Q: The target here is a carbohydrate binding module family 25 domain-containing protein from an unclassified member of the Eubacteriales, and the binder is an 89-residue minibinder. Such modules typically help enzymes hold on to starch.
Target sequence: MSYNNFDTGVNVTPAPVTSNGIVEVNYSGILSKNGAKELYLHYGSSYLEDWANVSDIKMSKNSNGAFSANLSVPVGNKLNLCFRDTAYNWDNNNGKNYIYDINK
Starting binder: LKITRKTLREIVNKALSEMASGPPNEAEEFNKEVKKIEKEHSSLLDIVKQIIKATRNAIKSSKRPKVKKALKKLLKDLKKAEKELKKQQ

Modelled complex:
């Protein structure tokens, strides 16, 4: 049995993620591999489970088909990310989302 | 006023956007079910009827008030679409 620990195509820089910091999110996951022309980054912070400060950002598509966006990290314990196309197909990491601890 | 697959998809997509006011999980699961319905049925009226059924079930199962609100609005819009389709057919 292998946990899905292979490259998901999601990268957030710089690390560590800090409140009110700017991070670049790079995406080359399944939606990109399937040829999406437009993607949106859907994100929010959380202390426990509920998301706050939720926003959508239209991502920029680069020449190799990968996507990028910059976001200002909201306050909270976790930064939660997921991705969708214009048909509302989601890459939400099989329901787990992409989650990063926020340093204070 | 003409209901087509495109206008039905637009109605559903608006609801999906509202359901994803936070975590997208319920919107993602619901859209997968809608896509399955769209694929498995050939009649637009049958598709709308099945989406209405799925919407009622999702309202019952959701624990998130904002998701329930979006689904109740969708149900209202779907019932309007069903009535219009009966006039067209």
């Amino acid at each position: 049995m292998s946990y899905n620990n292979f490259d998901t195509g999601v990268n957030v820089t710089p690390a560590p993620v800090t409140s009110n910091g700017i991070v670049e999110v790079n995406y080359s996951g399944i939606l990109s591999k399937n040829g999406a022309k437009e993607l949106y980054l859907h994100y929010g912070s959380s202390y426990l489970e509920d998301w706050a400060n939720v926003s959508d950002i239209k991502m920029s598509k680069n020449s190799n088909g990968a996507f990028s966006a910059n976001l200002s990290v909201p306050v909270g314990n976790k930064l939660n990310l997921c991705f969708r196309d214009t048909a509302y197909n989601w890459d939400n990491n099989n329901g787990k989302n992409y989650i990063y601890d926020i340093n204070k | 006023l003409k209901i087509t697959r495109k206008t039905l998809r637009e109605i559903v997509n608006k609801a999906l956007s509202e359901m994803a006011s936070g975590p997208p999980n319920e919107a993602e699961e619901f859209n997968k079910e809608v896509k399955k319905i769209e694929k498995e049925h050939s009649s637009l009226l049958d598709i709308v009827k099945q989406i209405i059924k799925a919407t009622r079930n999702a309202i019952k199962s959701s624990k998130r008030p904002k998701v329930k609100k979006a689904l109740k609005k969708l149900l209202k819009d779907l019932k309007k679409a069903e009535k219009e389709l009966k006039k067209q057919q």
How does the starting design sit on the target?

A: It leans on the target with helix 1, the loop after it and helix 2. From helix 1, Asn13, Leu16 and Ser17 rest against target Tyr88, while Ala20 contacts target Trp90 and makes a backbone hydrogen bond to target His42. In the loop, Gly22 makes another backbone bond to His42 and Pro23 lies on target Trp51. In helix 2, Pro24 fills a pocket of His42, Trp51, Cys82 and Trp90. Asn25 bonds to the target's Asn97 and the backbone of Gly95, Glu28 touches Trp90, Asn31 bonds to the backbone of Ala87 and Tyr88, and Lys35 bonds to Asn89. Everything here, structures and outcomes alike, is a model's prediction; no experiment has tested it.

Q: The first trial is R9K + P23N. What do those positions do?

A: Arg9, in helix 1, only grazes target Ala87, and Pro23 covers Trp51. The pair is predicted to leave the complex about as stable as before, so the starting design stays the running best. Lys9 has no steady contact. Asn23 still covers Trp51 and adds a hydrogen bond to target Asn97, as a polar side chain can, and binder Asn25 gains one to target Asn92. These extra bonds bring no predicted net gain in this pairing.

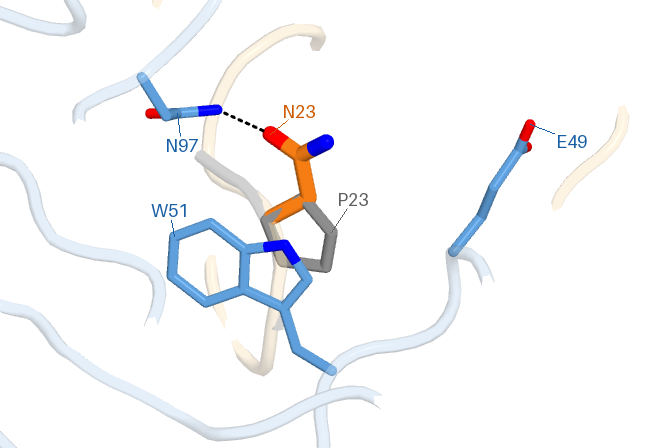
P23N beside target Trp51 and Asn97, with the old side chain in gray, the new one in orange and the target's residues in blue. Dashes in these pictures mark polar contacts in a single prediction; the description keeps to bonds found in a majority of the models.

Q: The next trial has P23N again, now with L85A in helix 4. What changes?

A: Pro23 starts on Trp51, and Leu85 touches nothing on the target. This pair outperforms the running best in silico and replaces it. Asn23 again keeps Trp51 and bonds to Asn97, and Asn25 again reaches Asn92. Ala85 makes no contact either, so the interface doesn't show why this pair does better than the last, and the gain can't be assigned to one mutation.

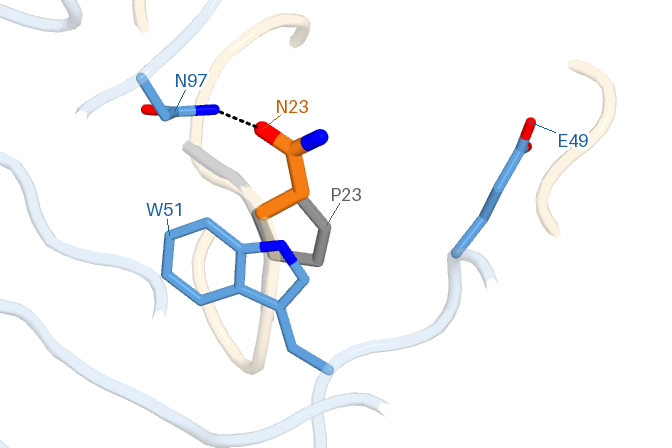
P23N in its pairing with L85A, shown with target Trp51 and Asn97.

Q: From that design, the trial is S17P + N23D. What is at stake?

A: Ser17, in helix 1, lightly touches Tyr88, and Asn23 holds Trp51 and Asn97. The double mutant is far less likely to bind, by the model, and is dropped. No reliable placement emerges for either new residue, so there are no contacts to interpret. Proline tends to disrupt a helix, which may contribute, but the aspartate isn't tested separately.

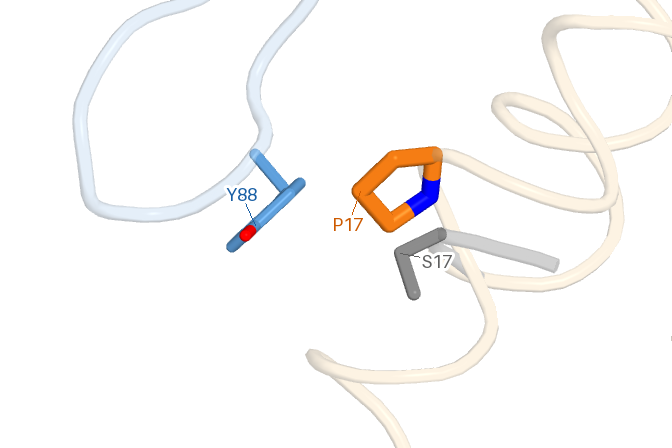
S17P in helix 1, near target Tyr88.

Q: Now a single mutation, A20F. What does Ala20 do beforehand?

A: It sits against Trp90 and makes its backbone hydrogen bond to His42. A20F is predicted to destabilize the complex severely, and the running best stands. Phe20 keeps both contacts and adds Tyr88, but Leu16 loses its own hold on Tyr88. Probably the large ring crowds a spot that suits a small side chain.

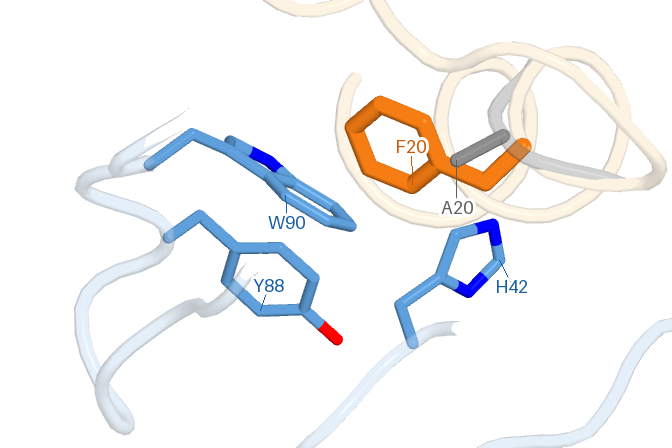
A20F facing target His42, Tyr88 and Trp90.

Q: Next come two helix 2 mutations, N25S + E28R. What do the originals touch?

A: Asn25 bonds to Asn92, Asn97 and the backbone of Gly95, and also lies against Gly95; Glu28 rests on Trp90. The pair underperforms in silico by a wide margin and isn't kept. Ser25 retains only a faint touch on Asn92, while Arg28 stays on Trp90 and bonds to its backbone. The shorter serine may simply fail to reach asparagine's partners, though the share due to Arg28 is unknown.

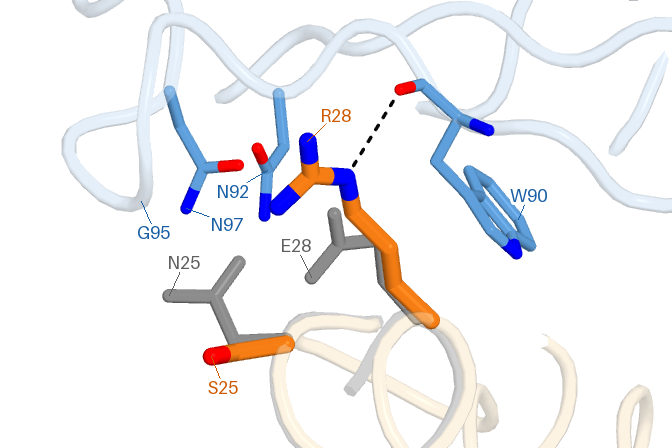
N25S and E28R near target Trp90, Asn92, Gly95 and Asn97.

Q: The trial after that is A20I + E28Y. How do those two sit?

A: Both originals contact Trp90, and Ala20 also has its backbone bond to His42. By the model, this version is far less likely to bind, and it is set aside. Ile20 touches His42 and Trp90 but loses the backbone bond. Tyr28 covers Trp90 and Asn92, while Asn25 loses its contact with Gly95 and its bond to Asn97. Two bulkier side chains may be pushing the helices out of place, but their effects can't be separated.

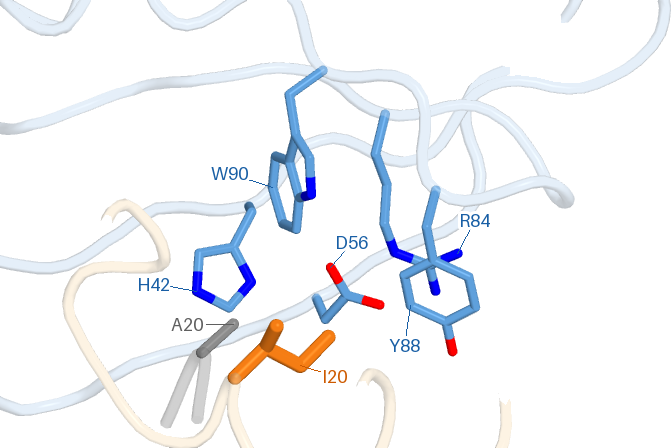
A20I beside target His42, Tyr88 and Trp90.

Q: What about N23F + P24I, where the loop meets helix 2?

A: Asn23 holds Trp51 and Asn97, and Pro24 occupies the pocket of His42, Trp51, Cys82 and Trp90. The pair is predicted to destabilize the complex greatly, so the running best is unchanged. The model settles on no dependable position for either residue. Both replacements are greasy, which shows that hydrophobic character alone isn't enough here, but not which one does the harm.

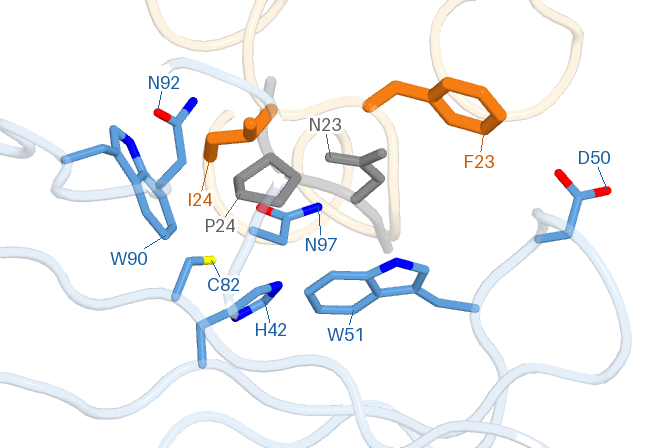
N23F and P24I around target His42, Trp51, Cys82 and Trp90.

Q: Then A20R + S21W, at the end of helix 1 and the start of the loop?

A: Ala20 has its usual contacts with His42 and Trp90, and Ser21 only brushes target Val54. This double mutant falls far behind the running best in silico and is discarded. Arg20 moves onto Tyr88 and gives up both earlier contacts; Trp21 finds no steady partner. Asn13 and Leu16 lose Tyr88, and Asn31 loses its bond to that residue's backbone. New contacts from Asn25 to Asn92 and Glu28 to Trp90 don't compensate. Bulk is a likely culprit, from either residue or both.

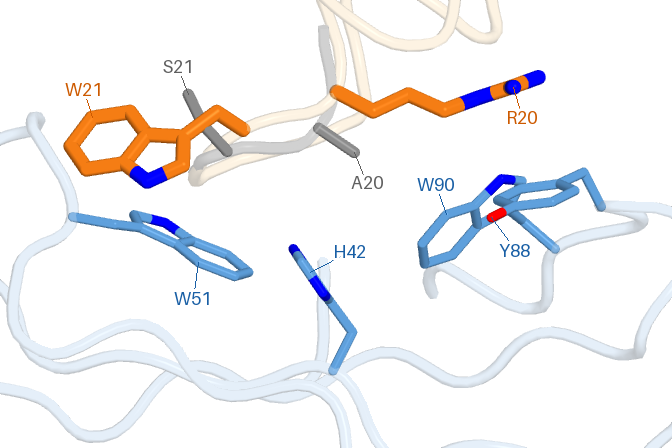
A20R and S21W near target His42, Trp51, Tyr88 and Trp90.

Q: Next is S17Y + N25L. What do these two contribute before the change?

A: Ser17 touches Tyr88 lightly, and Asn25 has its hydrogen bonds to Asn92, Asn97 and the Gly95 backbone. The model rates the pair less likely to bind, and it isn't carried forward. Tyr17 makes a fuller contact with Tyr88, and Glu28 gains a bond to Asn92. Leu25, however, just skims Asn92 and Gly95. A leucine side chain can't form hydrogen bonds, which probably costs more than the tyrosine returns.

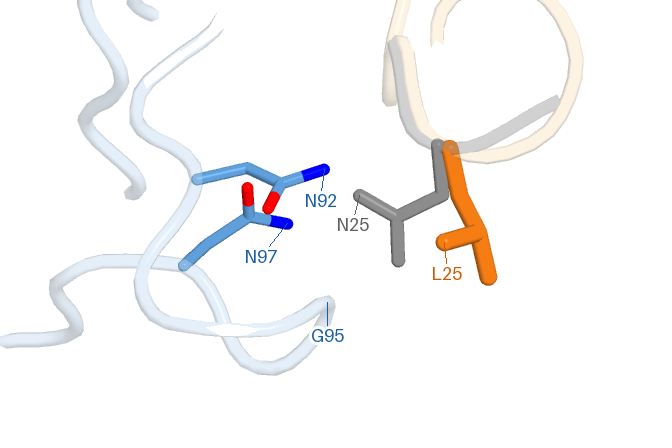
N25L beside target Asn92, Gly95 and Asn97.

Q: The next trial is G22E alone. What is Gly22's role?

A: It sits in the loop and makes a backbone hydrogen bond to His42. G22E is predicted to destabilize the complex drastically, and the running best stays. The model no longer gives a trustworthy pose, so the new contacts are unknown. The likely problem is a long, charged side chain where glycine has none.

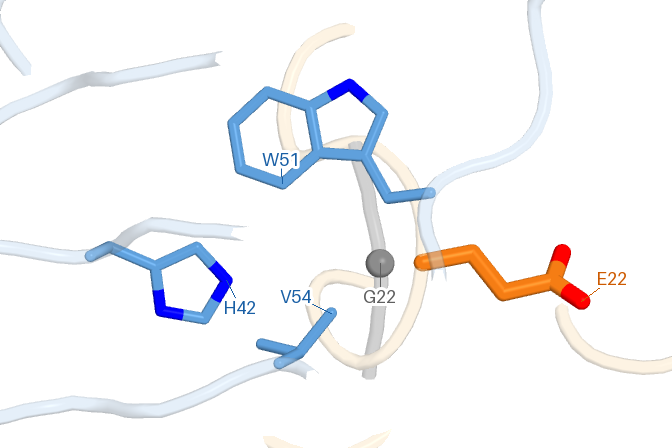
G22E in the loop, near target His42, Trp51 and Val54.

Q: And A20E + N23H?

A: Ala20 contacts Trp90 and His42, and Asn23 contacts Trp51 and Asn97. The combination is much less likely to bind, by the model, and is rejected. Neither new residue gets a dependable position. Glutamate brings both size and charge to Ala20's place, but this trial can't say which mutation matters.

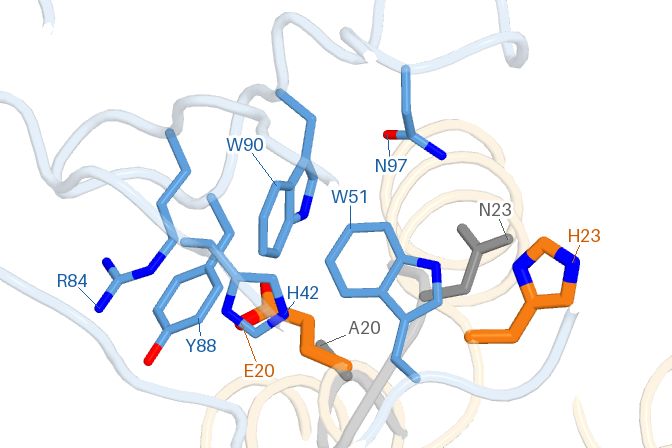
A20E and N23H laid onto the earlier design's pose, with target His42, Trp51, Tyr88, Trp90 and Asn97.

Q: The following trial is N23H by itself. What does it put at risk?

A: Only Asn23's contact with Trp51 and its hydrogen bond to Asn97. Even so, N23H alone underperforms badly in silico, and the running best holds. Again no clear pose appears. Histidine is polar too, so polarity isn't sufficient; its larger ring may not fit. The mutation is damaging without A20E, though that doesn't clear A20E.

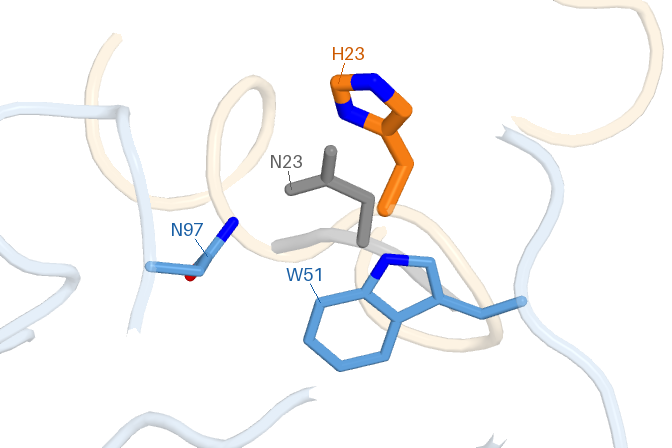
N23H laid onto the earlier design's pose, near target Trp51 and Asn97.

Q: Now N13M + N25T. What do the two asparagines do?

A: Asn13 leans on Tyr88 from helix 1, and Asn25 makes its set of bonds from helix 2. The pair is predicted to destabilize the complex, and it isn't adopted. Met13 spreads over Ala87 and Tyr88, but Thr25 keeps only the bond to the Gly95 backbone. Losing the bonds to Asn92 and Asn97 is a plausible cause, with Met13's part unresolved.

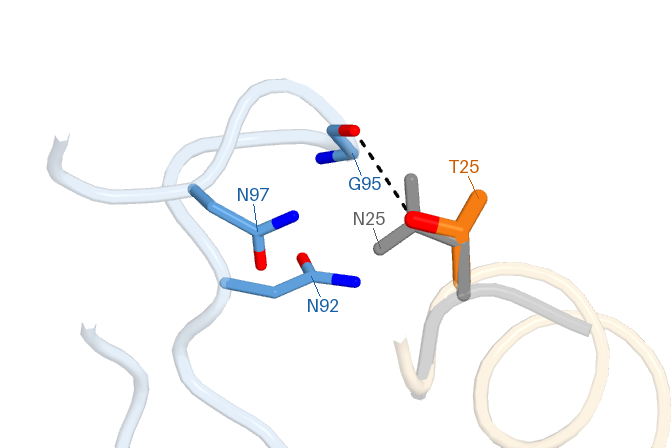
N25T beside target Asn92, Gly95 and Asn97.

Q: The trial after it is K49R + S61K, both in helix 3. Do these touch the target?

A: No, neither original residue has a steady contact with it. The pair is predicted to stabilize the complex and becomes the running best. Arg49 and Lys61 don't touch the target either, so the contacts offer no explanation, and the credit can't be divided.

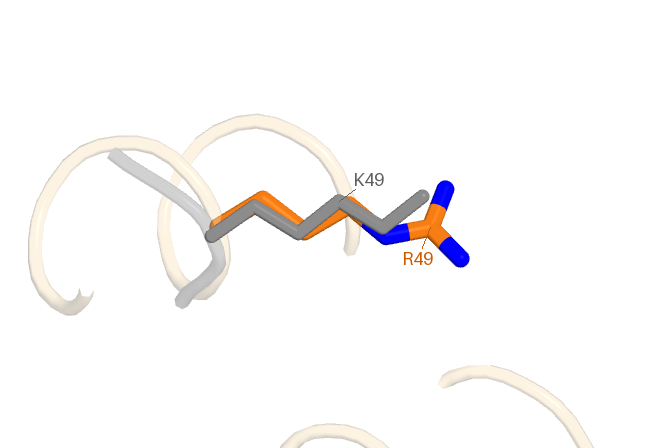
K49R in helix 3, with no target residue close enough to be drawn.

Q: From the new design, what of S21P + K35L?

A: Ser21 grazes Val54 from the loop, and Lys35 hydrogen-bonds to Asn89 from helix 2. This version is less likely to bind, by the model, and is left behind. Pro21 touches Val54 as faintly as before, and Asn31 bonds to the Ala87 backbone, but Leu35 just skims Asn89. Leucine can't replace lysine's hydrogen bond, a probable reason, though S21P isn't ruled out.

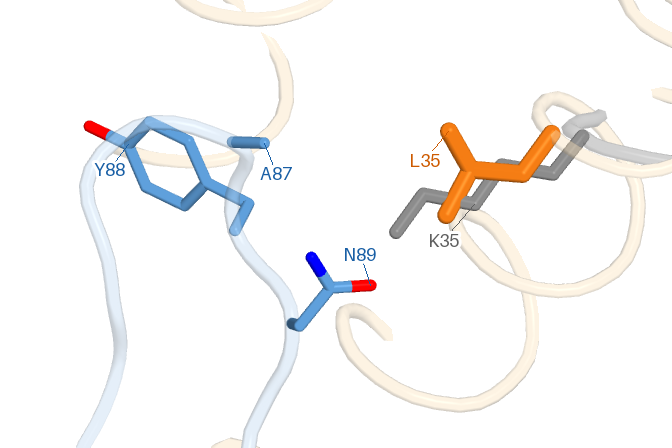
K35L near target Ala87, Tyr88 and Asn89.

Q: Next is E28S alone. What does Glu28 touch now?

A: It lies against Trp90 and Asn92. E28S outperforms the running best in silico and takes its place. Ser28 still contacts Trp90, gives up Asn92, and Asn31 gains a bond to the Ala87 backbone. With no partner mutation, the gain belongs to E28S. A small, uncharged side chain may simply sit more easily beside the tryptophan.

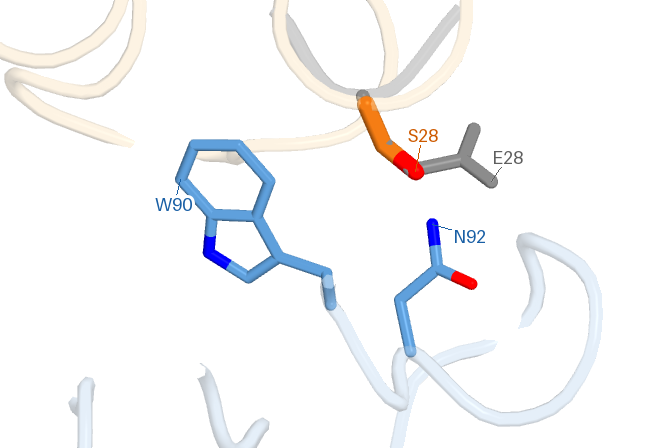
E28S beside target Trp90 and Asn92.

Q: With Ser28 in place, what about A20P + N31L?

A: Ala20 provides its Trp90 contact and backbone bond to His42, and Asn31 bonds to the backbone of Ala87 and Tyr88. The pair is predicted to destabilize the complex and is turned down. Pro20 has no steady contact, and Leu31 touches Tyr88 and Asn89 without the hydrogen bonds. Pro24 also loses His42, and Asn25 loses Asn97. Both losses of bonding could matter, and the trial doesn't separate them.

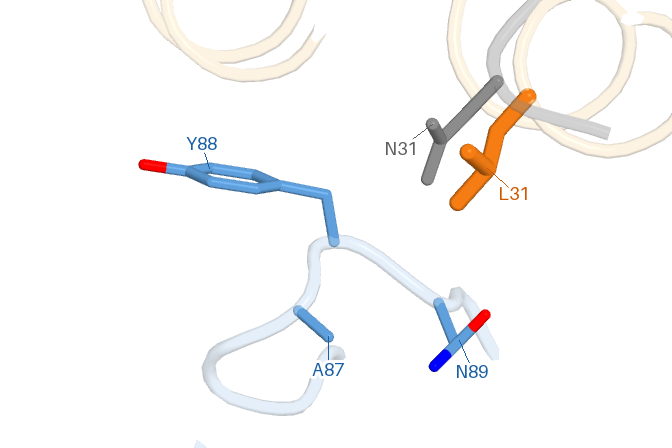
N31L near target Ala87, Tyr88 and Asn89.

Q: Then N13F + S17I, both in helix 1?

A: Both originals rest on Tyr88. The double mutant underperforms in silico and isn't carried forward. Phe13 covers Ala87 as well as Tyr88, and Ile17 stays on Tyr88, so the contacts don't account for the loss.

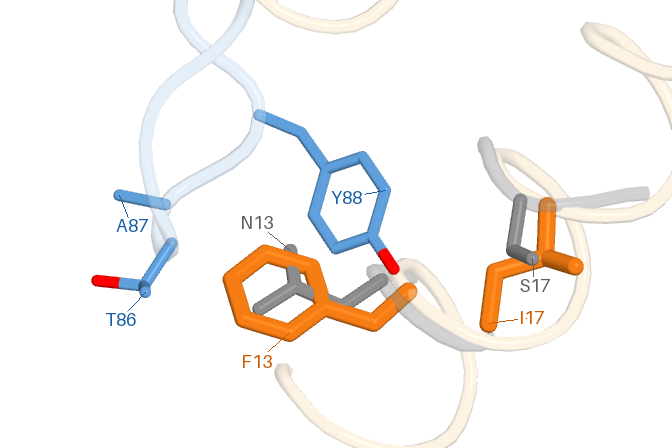
N13F and S17I facing target Thr86, Ala87 and Tyr88.

Q: Which design is the overall best, then?

A: The one carrying P23N + L85A + K49R + S61K + E28S, which is far more likely to bind than the starting design, by the model.
Final binder: LKITRKTLREIVNKALSEMASGNPNEASEFNKEVKKIEKEHSSLLDIVRQIIKATRNAIKKSKRPKVKKALKKLLKDLKKAEKEAKKQQ

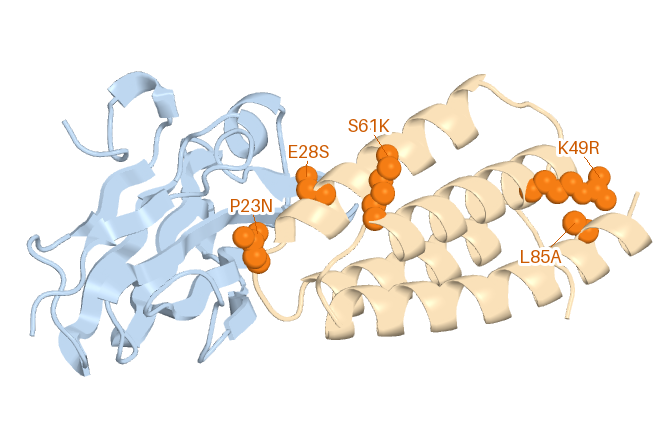
The whole final complex, target in pale blue and binder in pale orange, with the side chains that differ from the start as orange spheres.

Q: What does this target want from a binder?

A: The predictions favor a small residue at 20, where alanine meets Trp90 and His42: phenylalanine fails there alone, and isoleucine, arginine, glutamate and proline fail in company. They favor glycine at 22, where glutamate alone is ruinous. At 23 asparagine serves well over Trp51, though its gain arrives with L85A; histidine alone is heavily penalized, and aspartate and phenylalanine lose in pairs. Pro24 fills the central pocket and is best kept, on the thinner evidence of one paired trial.

Asn25 seems to need its hydrogen bonds to Asn92, Asn97 and the Gly95 backbone, since serine, leucine and threonine all lose, each alongside another mutation. Position 28 favors a small, neutral serine against Trp90. Asn31 and Lys35 appear to need polar side chains that can bond to the target, though leucine was tried at each only in a pair. Around Tyr88, Asn13 and Ser17 are best left alone: larger hydrophobic or aromatic side chains add contact there without a predicted gain, again only in pairs. Changes away from the interface can help too, for reasons the contacts don't reveal.